The target is an SRPBCC domain-containing protein from the Bacteroidota/Chlorobiota group.

Target sequence: MADINHRITIKASAKKIYELIATKEGIQKWLTKEDGWKIKGKENLGDTLLFYFGENHHEMRVSKLETNKEVKWDCTVGHPEWIGTSVTFIIESKGDENILHFAHKGWTKQTNFFKQCNQVWEGSLIDIKNVVEAK

Starting binder sequence: DEAEEVIDEIMDISKDFYDSDKAEKFTSEKSISDFFKKLKSKLKEIAKKTSGDSSLSERIRELQYALAFLYLFALKNFRRRRR

Backbone model:
Amino acid sequence: MADINHRITIKASAKKIYELIATKEGIQKWLTKEDGWKIKGKENLGDTLLFYFGENHHEMRVSKLETNKEVKWDCTVGHPEWIGTSVTFIIESKGDENILHFAHKGWTKQTNFFKQCNQVWEGSLIDIKNVVEAK
Amino acid sequence: DEAEEVIDEIMDISKDFYDSDKAEKFTSEKSISDFFKKLKSKLKEIAKKTSGDSSLSERIRELQYALAFLYLFALKNFRRRRR
Repeated sequence: MADINHRITIKASAKKIYELIATKEGIQKWLTKEDGWKIKGKENLGDTLLFYFGENHHEMRVSKLETNKEVKWDCTVGHPEWIGTSVTFIIESKGDENILHFAHKGWTKQTNFFKQCNQVWEGSLIDIKNVVEAK
Repeated sequence: DEAEEVIDEIMDISKDFYDSDKAEKFTSEKSISDFFKKLKSKLKEIAKKTSGDSSLSERIRELQYALAFLYLFALKNFRRRRR
């Protein structure tokens, strides 16, 4: 078992950070606007978000929502190495800043794809910081 | 055969890309998009040719995910270097 872990300090409210990770519109701002990269489905607890990459997609069930604190997705359909893993975003207050803790847990092996995802997730946290701090 | 050659090429690109050499060659977002669009088209073409081979089709689908994430990494890395 292996986990991807990242954290980043963001100079913005927990509410603004939460909106970027808990809503389809918010996620789209830091993911990509490229053609064929779409987010569909619903973002309520127990619902499924569908992250399209052209003809392929990941289905992520929203398994935890704690307003301004935590979002969790469980992968149910997608790349074989993603199925059964979970993604978490946890917002921790630290004075007038917030720390965004990211994890992608439950990988069975540290493959080349694992390493690719590790770096993409790191860049995604930086993008989240840049988007929310530019508001 | 041809499918295996394309698969090997993409695996080699994927392995090397996170060593930063290939990501640093791109001079614009369009050049990144064009490069990855060509690879995506190659995989799509091979996927059609191999649709009757379930093992190979599965490998190709996994590579399509990997290629998409590699593209995303290249794009994010390029944008950060320009800052």

All structures and binding effects described here were predicted by computation, and none was measured.

## Candidate 1: lysine 76 and arginine 80

The binder changes K76->I and R80->L together decreased predicted affinity. On helix 4, K76 had formed a salt bridge with target D127 and a hydrogen bond to the backbone of target W30, while R80 lay against target I126. The candidate could not be placed reliably on the target. Neither replacement can make polar side-chain bonds, a plausible cause, and the starting design remained the current lead.

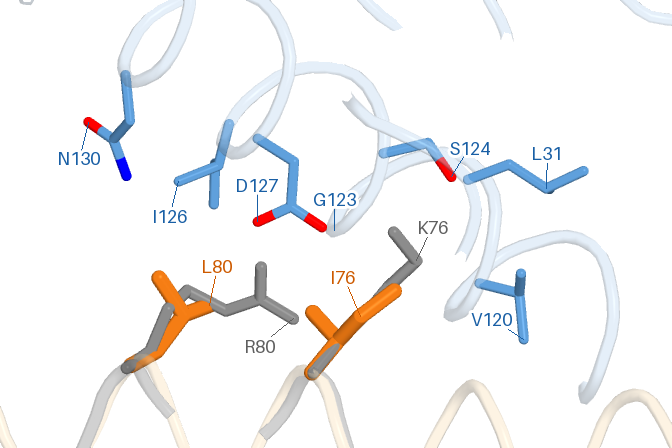
K76->I and R80->L, laid onto the earlier pose near target S124, I126 and D127, with old side chains gray, new ones orange and target residues blue. Throughout, dashed lines are the polar contacts of just the one model drawn; the description keeps to bonds found in a majority of the models.

## Candidate 2: tyrosine 65

Y65->N was computed to be strongly unfavorable. This helix 4 tyrosine had nestled among target F53, N56, H57, H58, G78, H79 and F113, hydrogen-bonding to the H57 backbone. With asparagine, no dependable binding arrangement emerged, probably because a small amide cannot fill the space of an aromatic ring.

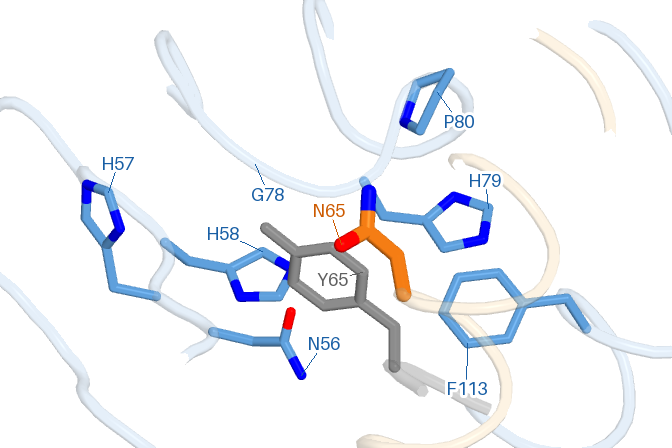
Y65->N among target N56, H57, H58, G78, H79 and F113.

## Candidate 3: glutamate 62 and phenylalanine 73

Combining E62->D with F73->Y left predicted affinity essentially unchanged. The shorter D62 still reached target P80 but no longer H79. Y73 kept the ring's contact with target Q119 and added a hydrogen bond to it. Small gains and losses may have cancelled, and neither change was kept.

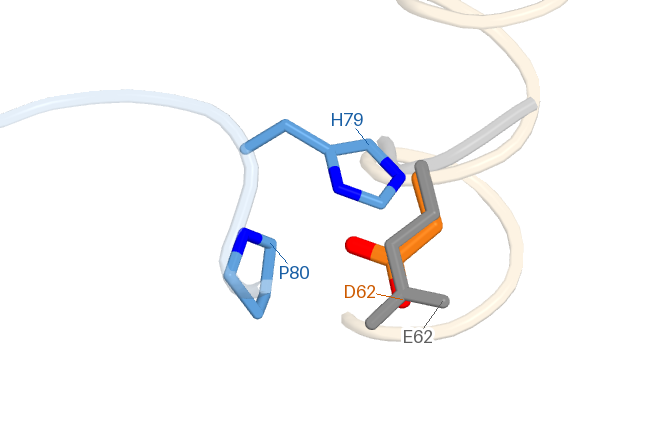
E62->D beside target H79 and P80.

## Candidate 4: glutamine 64 and phenylalanine 69

Q64->H with F69->I was computed to be about neutral. H64 gave up glutamine's hydrogen bond to target N56. F69 had reached target F53, H58, W82, F113, C117 and V120, whereas I69 met only F113, Q116 and C117. The current lead stood, but the result suggested that a ring at position 69 was dispensable.

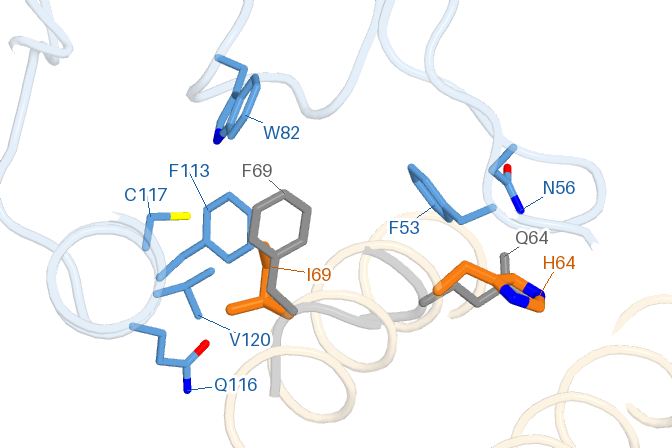
Q64->H and F69->I with target F53, N56, W82, F113, Q116 and C117.

## Candidate 5: tyrosine 71 and phenylalanine 73

Predicted affinity increased with Y71->H and F73->Y. H71 stayed against target E34, though without tyrosine's hydrogen bond, and Y73 stayed against target Q119. The new contacts arose farther along helix 4: L75 met target E34, K76 bonded to the target L31 backbone, and R79 paired with target D127. A subtle resettling of the helix may explain the gain. Both changes entered the current lead.

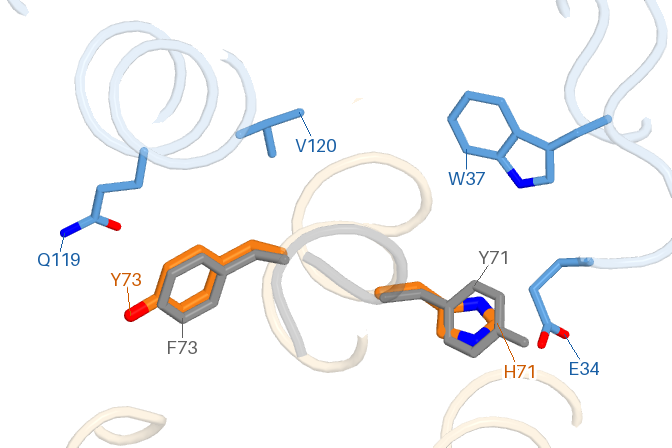
Y71->H and F73->Y near target E34, W37, Q119 and V120.

## Candidate 6: leucine 72 and arginine 79

The pair L72->F and R79->A proved unfavorable in the computation and was dropped. F72 touched the same target residues as leucine had: L31, T32, W37 and V120. Alanine removed the salt bridge from R79 to target D127, and binder K76 lost its bond to the target L31 backbone. The ring thus found no new partners to offset the missing polar contacts.

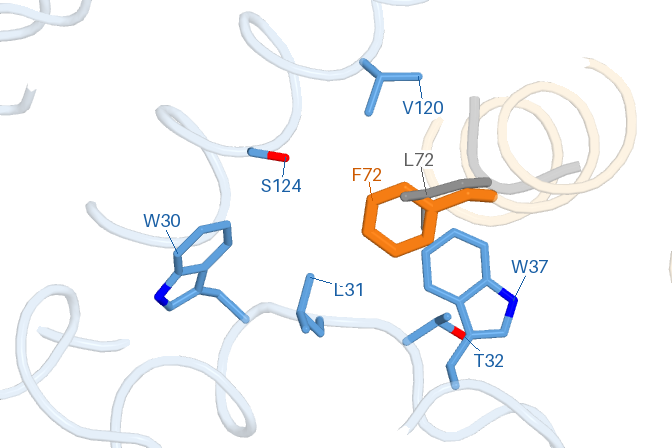
L72->F among target L31, T32, W37 and V120.

## Candidate 7: phenylalanine 69 and lysine 76

F69->L together with K76->Q raised predicted affinity. L69 settled against target F113, Q116, C117 and V120, leaving F53, H58 and W82. Q76 traded lysine's salt bridge to target D127 and bonds to the W30 and L31 backbone for hydrogen bonds to target S124 and the V120 backbone. An amide can both donate and accept hydrogen bonds, which may suit this stretch of target helix. The pair was carried forward, even though binder R79 also lost its salt bridge.

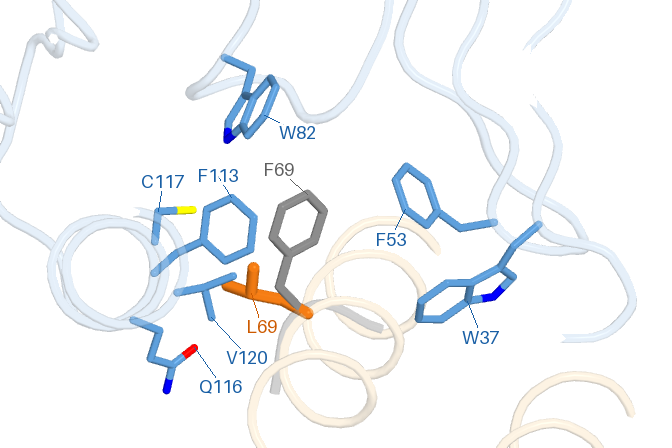
F69->L among target F53, W82, F113, Q116, C117 and V120.

## Candidate 8: lysine 40 and glutamine 76

With K40->F and Q76->G, predicted affinity decreased. K40, on helix 3, had only grazed target W37, and phenylalanine found no lasting partner. Glycine erased the hydrogen bonds from Q76 to target V120 and S124, and it also tends to destabilize helices. Position 76 therefore seemed the likelier source of the loss, and the current lead was retained.

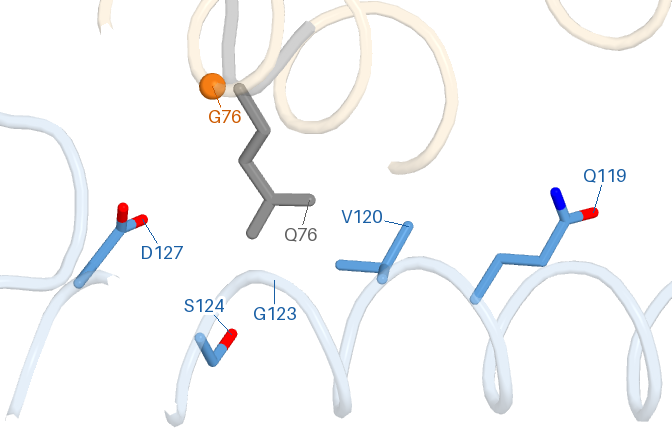
Q76->G facing target V120, G123 and S124.

## Candidate 9: serine 14

The single change S14->V, on helix 1, was computed to be favorable and joined the current lead. Serine had hydrogen-bonded to target Q116, whereas valine made no persistent contact with the target. Elsewhere, binder Y18 reached target N112, and binder K37 formed salt bridges with target E34 and D35. The local contacts did not explain the gain, which may have come from a shift in how the binder sat.

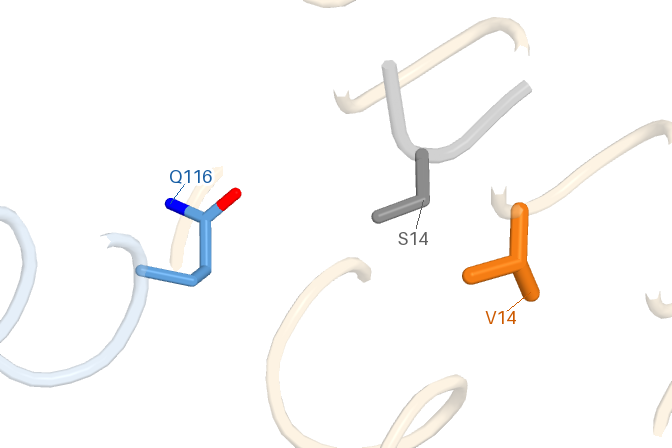
S14->V near target Q116.

## Candidate 10: tyrosine 73 and arginine 79

Introducing Y73->T and R79->P lowered predicted affinity. Y73 had covered target Q116, Q119 and V120, while threonine offered only a hydrogen bond to Q116. Proline removed the bond from R79 to the target K33 backbone and could have distorted helix 4. Binder K37 lost its salt bridges too. Neither change was adopted.

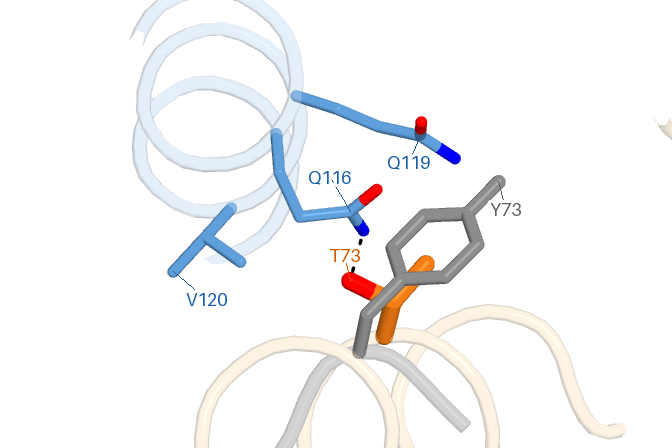
Y73->T beside target Q116, Q119 and V120.

## Candidate 11: tyrosine 18 and lysine 40

Y18->M paired with K40->V was computed to be unfavorable. On helix 1, Y18 had rested against target N112 and Q116, whereas methionine lay against Q116 and Q119. Position 40 had no stable hold on the target before or after, so suspicion fell on the loss of the tyrosine. The current lead stayed in place.

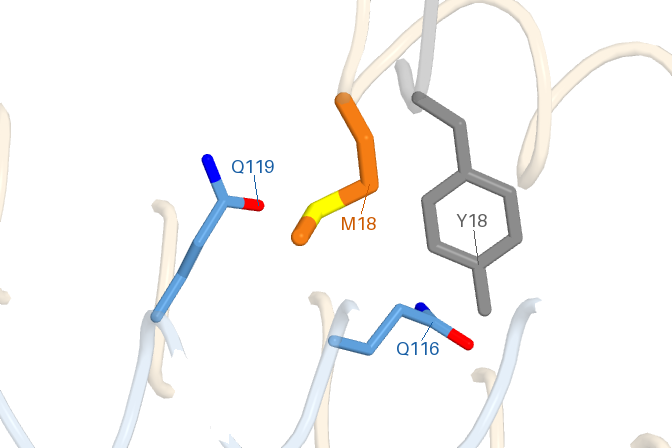
Y18->M near target Q116 and Q119, with the old binder laid onto the new pose.

## Candidate 12: tyrosine 65 and leucine 69

Y65->F and L69->F made little difference to predicted affinity and were not kept. F65 lacked the hydrogen bond to the target H57 backbone but retained tyrosine's other neighbors and added target F53. F69 reached back to target F53, H58 and W82, with no net benefit for the pair. Set beside Y65->N, this suggested that the ring at position 65 mattered more than its hydroxyl.

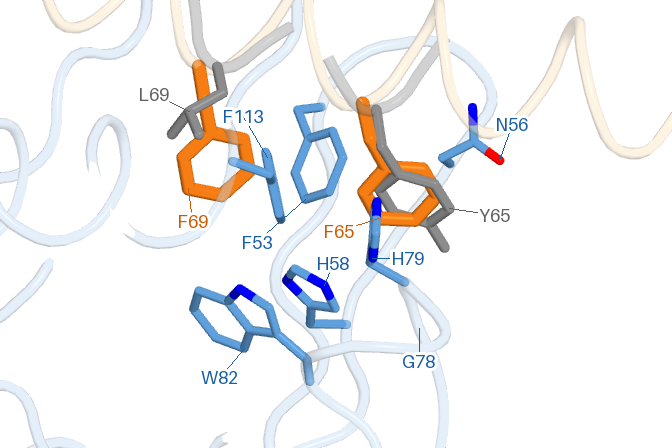
Y65->F and L69->F among target F53, H58, H79, W82 and F113.

## Candidate 13: alanine 68 and histidine 71

Predicted affinity fell sharply with A68->L and H71->E. Leucine pressed against target W37 and F53, which alanine had only brushed. H71 had lain against target E34 and W37, but glutamate brought a negative charge close to that of E34. Binder Y65 also lost its bond to the target H57 backbone. Charge repulsion, crowding by leucine or both could account for the drop, and the pair was discarded.

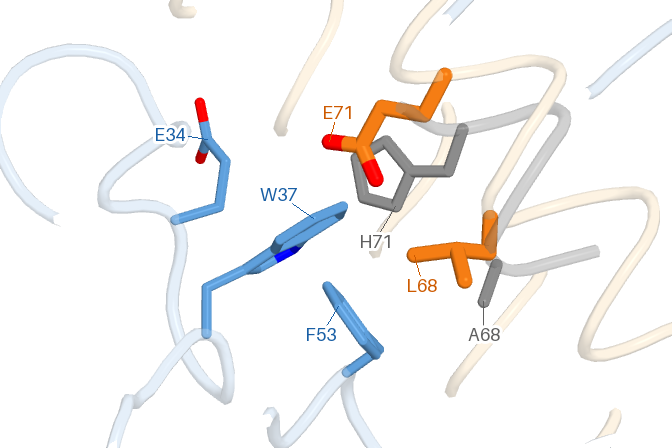
A68->L and H71->E near target E34, W37 and F53.

## Candidate 14: tyrosine 18

Y18->M on its own decreased predicted affinity, showing that this change was costly even without K40->V. Methionine again exchanged target N112 for Q119, and binder K37 lost its salt bridges to target E34 and D35. A flat, rigid ring may steady the binder against the target helix better than a flexible chain. The current lead kept Y18.

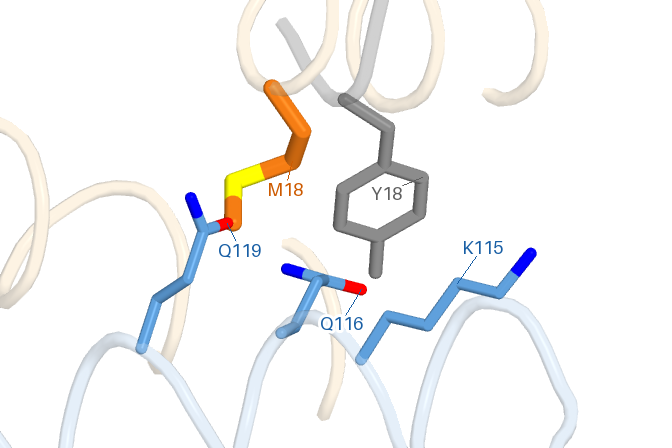
Y18->M near target K115, Q116 and Q119, with the old binder laid onto the new pose.

## Candidate 15: tyrosine 18 and arginine 79

The computation found Y18->A with R79->Q unfavorable. Alanine was too short to hold target N112 or Q116, and glutamine did not reproduce arginine's bond to the target K33 backbone. Although the two effects were not separated, the result agreed with a preference for tyrosine at position 18. Both changes were set aside.

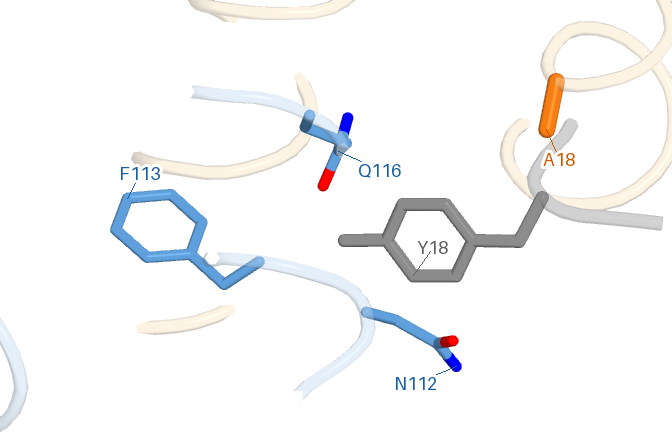
Y18->A facing target N112, F113 and Q116.

## Candidate 16: leucines 72 and 75

Predicted affinity held roughly steady after L72->Y and L75->V. Y72 kept leucine's contacts with target T32, W37 and V120, reached L31 and hydrogen-bonded to the T32 backbone. The shorter V75 withdrew from target T32 and W37, touching only E34. Position 72 apparently had room for a ring, but the current lead was unchanged.

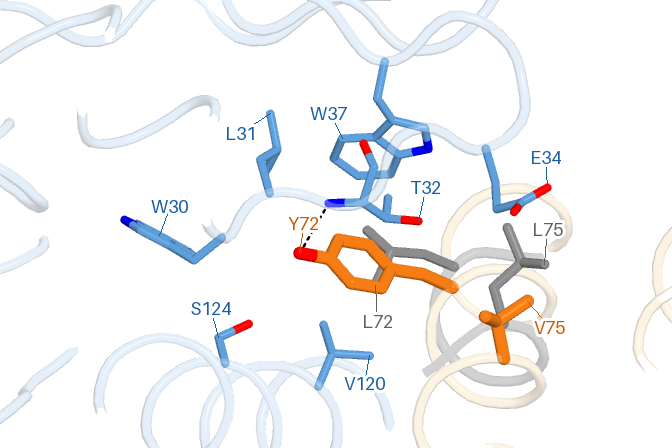
L72->Y and L75->V among target L31, T32, E34, W37 and V120.

## Candidate 17: leucines 69 and 75

L69->N combined with L75->M increased predicted affinity, and both were kept. N69 remained against target F113, Q116 and C117 but left V120. M75 touched only target T32, where leucine had also met E34 and W37. Binder H71 gained a hydrogen bond to target E34. That bond may have helped, but the contacts did not otherwise explain the improvement.

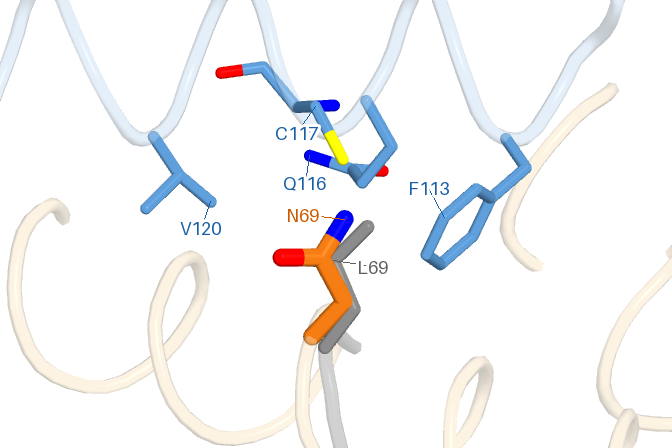
L69->N beside target F113, Q116, C117 and V120.

## What the predictions favor

Candidate 17 was the best design overall, with a confidently modelled interface and a predicted affinity far above that of the start. It carried S14->V, F69->N, Y71->H, F73->Y, L75->M and K76->Q.

Final binder sequence: DEAEEVIDEIMDIVKDFYDSDKAEKFTSEKSISDFFKKLKSKLKEIAKKTSGDSSLSERIRELQYALANLHLYAMQNFRRRRR

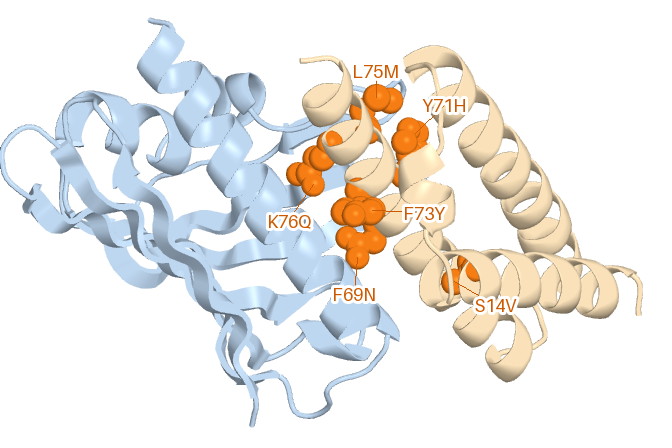
The final complex, with the target pale blue, the binder pale orange and the side chains that differ from the start as orange spheres.

Binder helix 4 carried most of the modelled interface. The predictions favor an aromatic ring at position 65, among target H58, H79 and F113, and a side chain with hydrogen-bonding ability at 76, such as glutamine facing target V120 and S124. They also support leucine at 72 against target W37 and V120, histidine at 71 beside target E34, and tyrosine at 73 along target Q116 and Q119, although these positions were only varied in pairs. Position 69 tolerated aromatic, aliphatic and polar residues, and the best design paired asparagine there with methionine at 75.

On helix 1, the predictions favor tyrosine at 18, against target N112 and Q116, and valine over serine at 14. On helix 3, lysines 37 and 44 complemented target D35 and E55.

The clearest changes to avoid are a small polar residue at 65 and methionine at 18. Paired changes also argue against isoleucine or glycine at 76, replacing R79, and combining a bulkier residue at 68 with a negative charge at 71, next to target E34.